# A nanobody against a cyclophilin-like domain

The starting design was a nanobody (VHH) modelled against a cyclophilin-like domain-containing protein from Alphaproteobacteria.

Target sequence: MWKSTLGAAAVALGLSGAAMAQEQISISSGWGDVTATLADNEAAEALLEMLPLTIDMRDHLRQEKTGYLPSDLPELARQRDFSTGTLGLWSSNHFVIYYSSGSVPAPGIIILGQVTGDVSIFDRPGNLTVELTRLE

Starting nanobody: QVQLQESGGGLVQPGGSLRLSCAASGSITKILDNGWYRQAPGKQRELVAAIDEFDYTKYADSVKGRFTISRDNAKNTVYLQMNSLKPEDTAVYYCTADLEGDDDEYWGQGTQVTVSS

Folding the sequences together gives this model.
């Protein structure tokens, strides 16, 4: 019997920390490389299918790096709160790396994953180009 | 090229106010974000406030409620109104600008703010 006793009102917030295998990616840049674990949802799966990607990112409000994906990801439940290391989707195609915590305006972000390395390499002003690749 | 110039720094008593200005000049396209940073002697440079092109703002916890960032897009100028100043606000203050289509972030030379009796 492999089902949880709690099923119904599953808010997507429980996607991290599960004992399930989750896909990992590398985020490489001229400022350094980090790894991230993708969330187990349709948007993160669609992102994975686009890899490898190169994304030109800019700093926004000294809380995040943001850049455009080449195509839209599937719509899912959104949330407004983010934490350090969150990978998010603003709108339908803005990929976001959060290096701080806080809240965004409505309608919020889709959670795509979590950086597992030192996200503070992005905690500086300026633009950079990142390459997203699958890990083995 | 774009150049940023701060003004409005100086010596002020605790509880006083100062208004910093930062004017951008040169080949200015669209300014996306402006920021104010400060660096006290022996400390790391820290963000004080940031504002984007839609006037969304972010403040360091240490200045919330006392400092206000604003900008005048027609003059390519960003401001920092500093009220209720404390000795721990003593630092060199730098402004920044990120421009659309430009990979570089621009920084001013800095202006000294000293809060002392």
């Amino acid at each position: 019997m492999w089902k949880s006793t709690l099923g119904a009102a599953a808010v997507a917030l429980g996607l991290s920390g599960a004992a399930m295998a989750q896909e990992q990616i590398s985020i490489s840049s001229g400022w350094g490389d980090v790894t991230a674990t993708l969330a187990d949802n349709e948007a993160a799966e669609a992102l994975l299918e686009m890899l490898p990607l190169t994304i030109d990112m800019r700093d926004h409000l000294r809380q995040e790096k943001t850049g455009y994906l080449p195509s839209d990801l599937p719509e899912l439940a959104r949330q407004r709160d983010f934490s350090t290391g969150t990978l998010g989707l603003w709108s339908s195609n803005h990929f976001v790396i959060y290096y701080s915590s806080g809240s965004v305006p409505a309608p919020g972000i889709i959670i795509l994953g979590q950086v597992t390395g030192d996200v503070s390499i992005f905690d500086r002003p300026g633009n950079l180009t990142v390459e997203l690749t699958r890990l083995e | 090229q774009v150049q940023l110039q701060e003004s409005g720094g100086g010596l002020v008593q605790p509880g006083g106010s100062l208004r910093l200005s930062c004017a951008a000049s040169g080949s200015i396209t669209k300014i996306l974000d402006n920021g104010w940073y400060r660096q006290a002697p022996g400390k790391q440079r820290e963000l004080v406030a940031a504002i984007d092109e839609f006037d969304y703002t972010k403040y360091a916890d240490s200045v919330k409620g006392r400092f206000t960032i604003s900008r005048d897009n027609a003059k390519n100028t960003v401001y920092l109104q500093m009220n209720s100043l404390k000795p721990e606000d003593t630092a060199v203050y730098y402004c920044t600008a990120d421009l659309e289509g430009d990979d570089d972030e621009y920084w001013g030379q800095g202006t000294q703010v000293t809060v002392s009796s």

Numbering runs sequentially along each chain, without an antibody scheme. All structures and outcomes were computed, not measured, so any effect on binding is a prediction that may be mistaken.

The nanobody sat over the target's Arg58 to Gln63 segment. In CDR1, Leu32 lay against target Arg58, while Asp33 formed a salt bridge with it and hydrogen-bonded to the Leu61 backbone. Framework Tyr37 and Leu47 met target Arg62. CDR2 covered target His60 to Gln63 and Pro105, and CDR3 reached target Pro125 and Asn127. Each mutant was built on, and compared with, the best design so far, called the incumbent.

## 1. D33E

D33E ranked about level with the incumbent, which stayed. The longer CDR1 side chain kept the hydrogen bond to the target's Leu61 backbone and rested against that residue, but lost the salt bridge to target Arg58. The gain may have offset the loss.

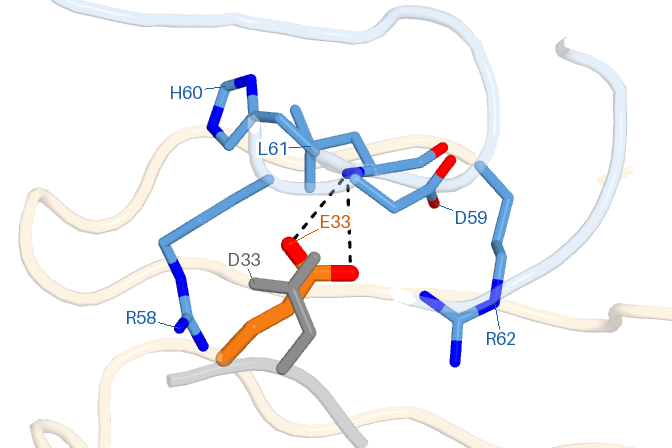
D33E near target Arg58 to Arg62, with the old side chain gray, the new one orange and target residues blue. Each close-up shows one of several predicted models, with close polar atoms joined by dashes; the description keeps to bonds found in a majority of the models.

## 2. D98K

The D98K mutant ranked worse. Asp98 in CDR3 had only grazed target Asp59, and a lysine might have been expected to pair with that acid. However, the mutant could not be placed reliably, and so faint an original contact did not explain the decline.

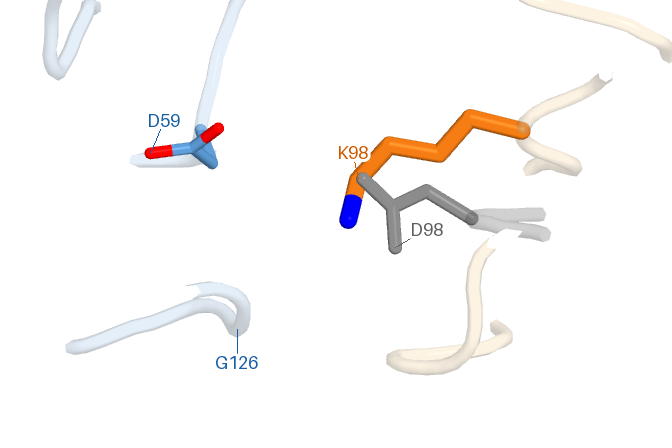
D98K with target Asp59 and Gly126.

## 3. D52Y

D52Y ranked worse than the incumbent. Asp52 in CDR2 had hydrogen-bonded to target His60 and touched Leu61. The mutant's position was uncertain, but a tyrosine ring was plausibly too bulky for a site suited to a short polar group.

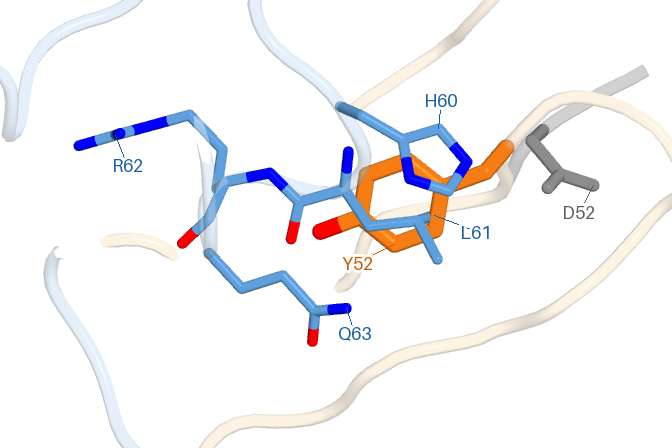
D52Y laid onto the earlier design's pose, beside target His60 to Gln63.

## 4. D33N

With D33N, the design ranked worse and had no dependable binding mode. Asparagine is close to aspartate in size but uncharged, so it could not reproduce the salt bridge to target Arg58. Shape alone appeared insufficient here.

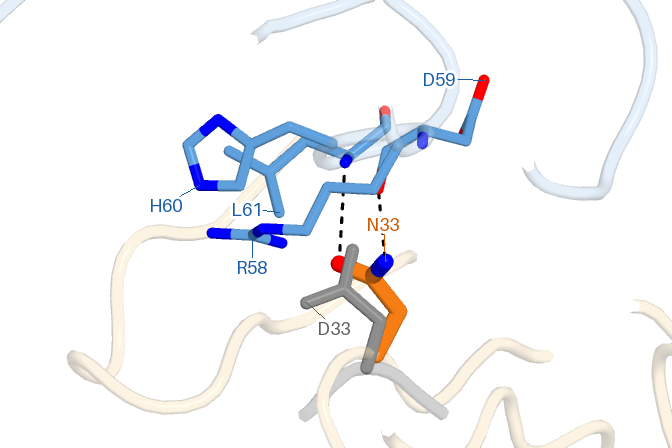
D33N alongside target Arg58 to Leu61.

## 5. K58R

K58R ranked better and became the incumbent. The binder's Lys58, in CDR2, had hydrogen-bonded to the backbone of target Arg62 and leaned on Gln63. Arginine preserved this and also bonded to the Leu61 backbone. Its broad guanidinium group can span neighbouring carbonyl oxygens, which probably accounted for the gain.

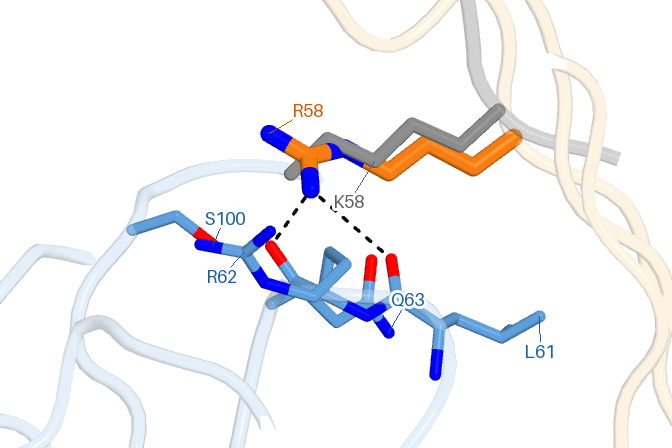
K58R with target Leu61, Arg62, Gln63 and Ser100.

## 6. A50M+D52S+F54L+Y56F

The CDR2 mutant A50M+D52S+F54L+Y56F ranked better and was carried forward whole. Met50 extended alanine's contact with target Leu61 to Arg62. Ser52 retained the hydrogen bond to target His60 and also touched Leu61. Phe56 met target His60, Trp90 and Pro105, where tyrosine had met only the proline. Position 54 had no consistent contact before or after.

Broader nonpolar coverage likely helped, though no single mutation could be credited. Binder Glu105 also rested on target Pro125, while binder Asp33 and Asp98 now lay near the like charge of target Asp59.

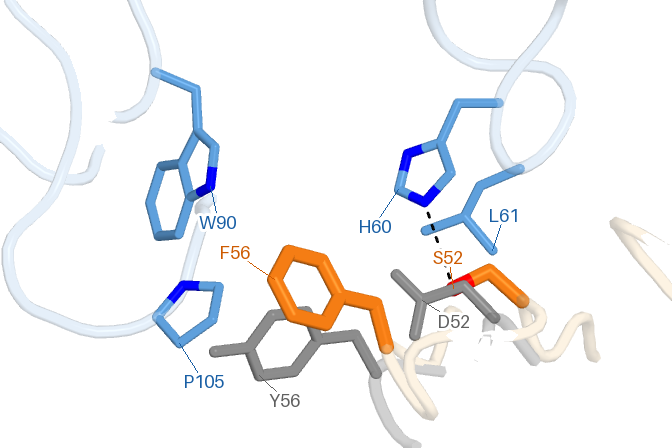
Y56F and D52S among target His60, Leu61, Trp90 and Pro105.

## 7. L32Q+F56M+R58Q+G101S

L32Q+F56M+R58Q+G101S ranked far worse, leaving the incumbent in place. The mutations replaced the leucine against target Arg58, the ring beside Trp90 and the arginine bonded to the target backbone, along with a CDR3 glycine that merely brushed target Asn127. No trustworthy pose emerged, and the individual effects could not be separated.

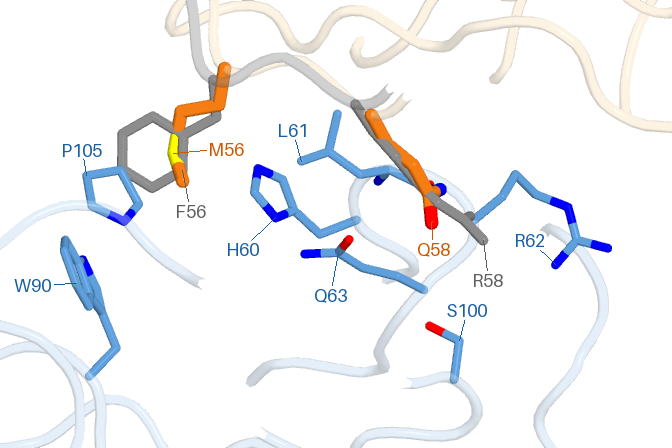
F56M and R58Q near target His60 to Gln63, Trp90 and Pro105.

## 8. D33T

D33T also ranked worse. Threonine only skimmed target Leu61, giving up both the backbone hydrogen bond there and the salt bridge to target Arg58. Removing the repulsion from target Asp59 was apparently too little compensation.

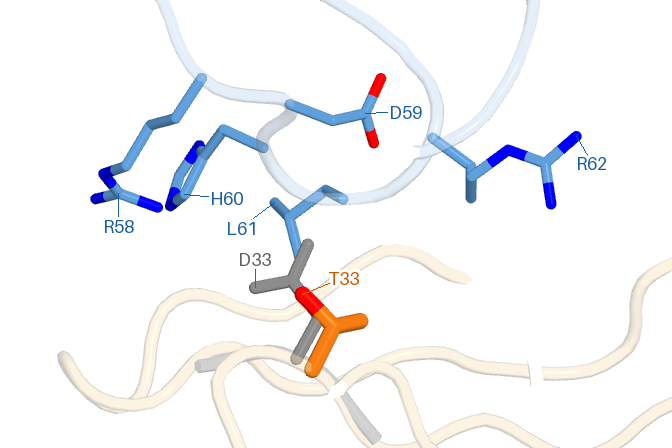
D33T beside target Arg58 to Arg62.

## 9. M50E+D98Y+D103H+E105D

For M50E+D98Y+D103H+E105D the ranking was far worse, and the binder's placement was unresolved. Met50 had covered target Leu61 and Arg62. In CDR3, Asp98 had been near target Asp59, Asp103 had hydrogen-bonded to the Asn127 backbone, and Glu105 had touched Pro125. Putting a charge against Leu61 may have been costly, but any of the mutations could have contributed.

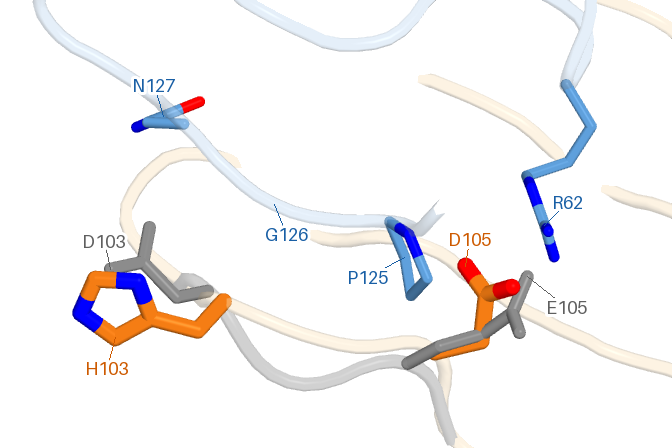
D103H and E105D laid onto the earlier design's pose, near target Arg62 and Pro125 to Asn127.

## 10. D33E

Repeated with the remodelled CDR2, D33E ranked worse. Glutamate again kept the bond to the target's Leu61 backbone and lost the salt bridge to target Arg58. It touched target His60 and Leu61 but remained close to Asp59.

This time binder Leu32 also parted from target Arg58, and binder Glu105 from Pro125, although Asp98 escaped its like-charge contact. The mutation's effect seemed to depend on the surrounding residues.

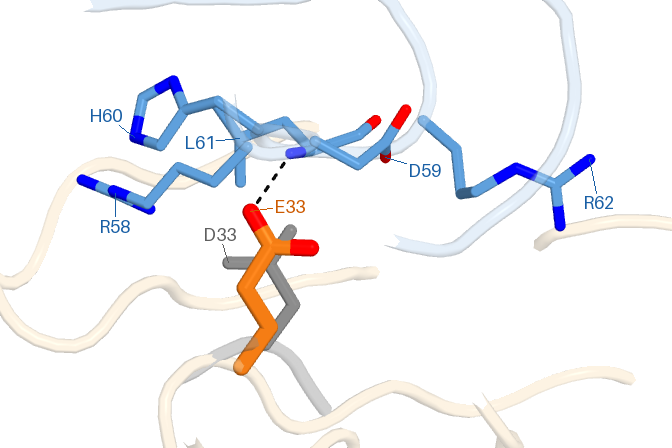
D33E with target Arg58 to Arg62.

## 11. E53L

The E53L mutant ranked worse than the incumbent. Glu53 in CDR2 had been forming its own salt bridge to target Arg58, whereas leucine found no lasting partner. The position appeared to contribute through its charge.

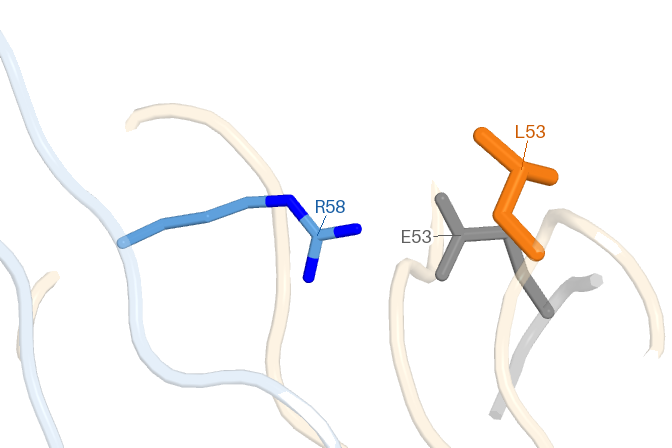
E53L and target Arg58.

## 12. F56T

F56T ranked far worse. Binder Phe56 had lain against target His60, Trp90 and Pro105, all ring-bearing residues that suit an aromatic partner. Small, polar threonine probably could not cover that patch, and the complex was no longer modelled with confidence.

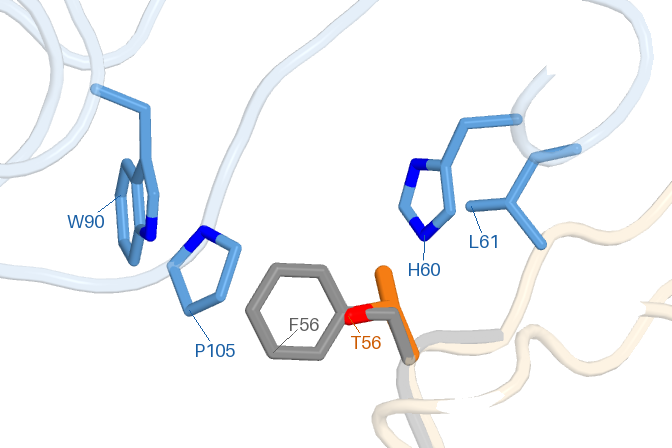
F56T laid onto the earlier design's pose, facing target His60, Leu61, Trp90 and Pro105.

## 13. E105F

E105F ranked better and took over as incumbent. The CDR3 phenylalanine kept glutamate's contact with target Pro125 and also reached Arg62. An aromatic face can lie against both proline and arginine, which may explain the improvement. Binder Asp33 also no longer sat close to target Asp59.

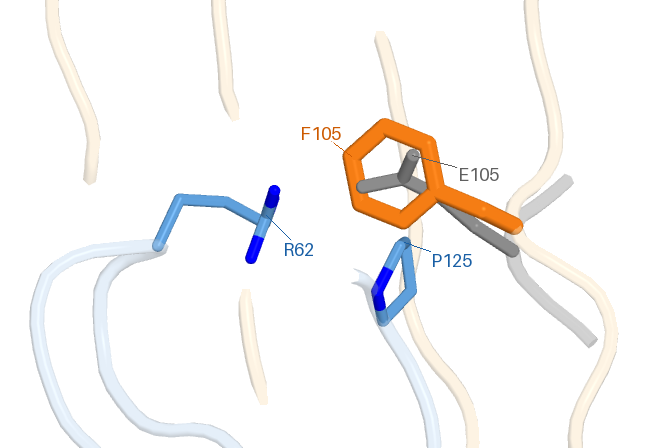
E105F with target Arg62 and Pro125.

## 14. D33E+M50A+F56Y+R58K

D33E+M50A+F56Y+R58K ranked far worse and gave no credible pose. It returned binder positions 50, 56 and 58 to their starting residues and lengthened the acid that paired with target Arg58. The added CDR2 contacts around target His60, Leu61 and Trp90 were presumably sacrificed, though no one mutation could be blamed.

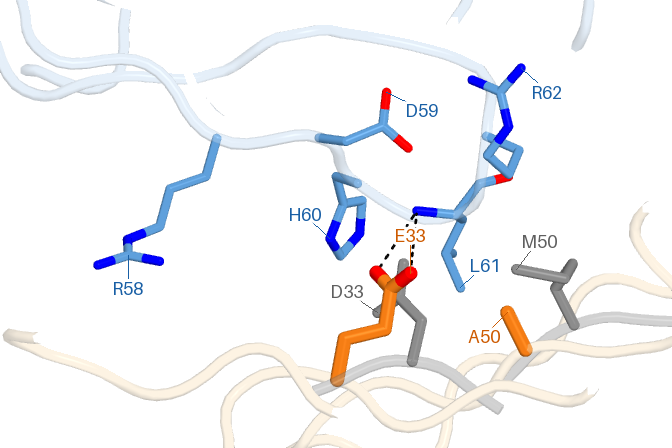
D33E and M50A near target Arg58 to Arg62.

## 15. E53D

With E53D the design ranked better, and the mutation was kept. Aspartate maintained the salt bridge to target Arg58, while contact with target Leu61 shifted from binder Ser52 to binder Arg58. A shorter acid may hold the same ion pair with less flexibility, but the contacts did not clearly explain the gain.

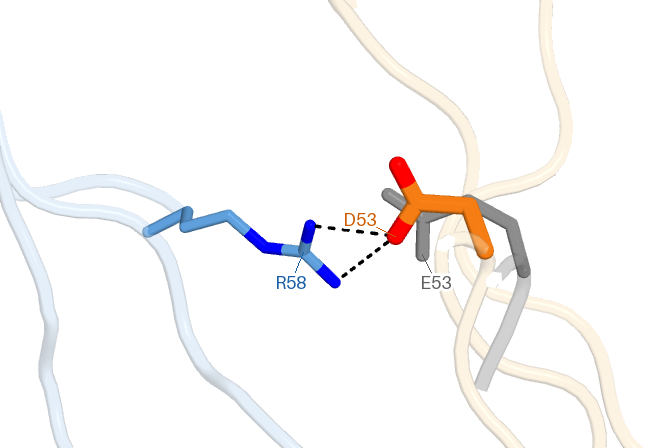
E53D and target Arg58.

## 16. R58N

R58N ranked worse, so the incumbent stood. Asparagine kept the hydrogen bond to the target's Leu61 backbone but lost the one to Arg62, as well as the close fit against Leu61 and Gln63. Binder Asp33 also lost its salt bridge, and Ser52 its hold on target His60. The long arginine may therefore have steadied the wider interface.

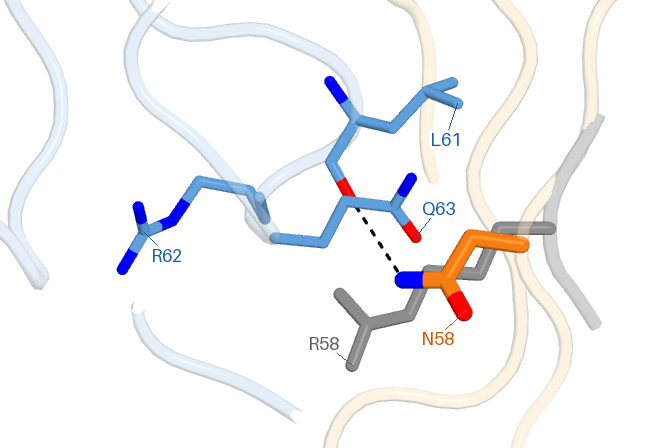
R58N beside target Leu61, Arg62 and Gln63.

## The final design and what the target wants

The best design carried A50M+D52S+E53D+F54L+Y56F+K58R+E105F. It ranked far better than the start, with a moderately confident predicted interface.

Final nanobody: QVQLQESGGGLVQPGGSLRLSCAASGSITKILDNGWYRQAPGKQRELVAMISDLDFTRYADSVKGRFTISRDNAKNTVYLQMNSLKPEDTAVYYCTADLEGDDDFYWGQGTQVTVSS

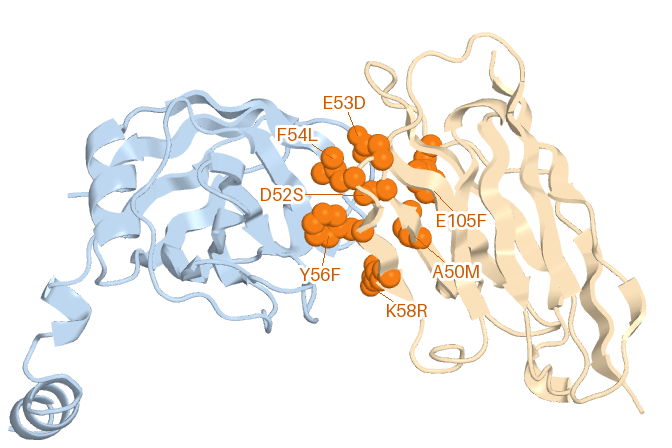
The final complex, with the target pale blue, the binder pale orange and side chains that differ from the start as orange spheres.

The predictions favored short acids at binder positions 33 and 53, both paired with target Arg58, with Leu32 alongside. They favored arginine at binder position 58 to engage the backbone of target Leu61 and Arg62. Phenylalanine suited position 56, against target His60, Trp90 and Pro105, and position 105, against target Arg62 and Pro125. Met50 over target Leu61 and Ser52 bonded to His60 fitted well, though they were introduced only as part of a group.

The predictions argued against neutral residues at binder positions 33 and 53, glutamate at 33 once CDR2 was remodelled, a bulky ring at 52, small polar side chains at 56 or 58, and lysine at 98. Overall, they favored a binder that paired acids with the target's Arg58, donated hydrogen bonds to the neighbouring backbone, and covered the flanking proline patches with aromatic rings.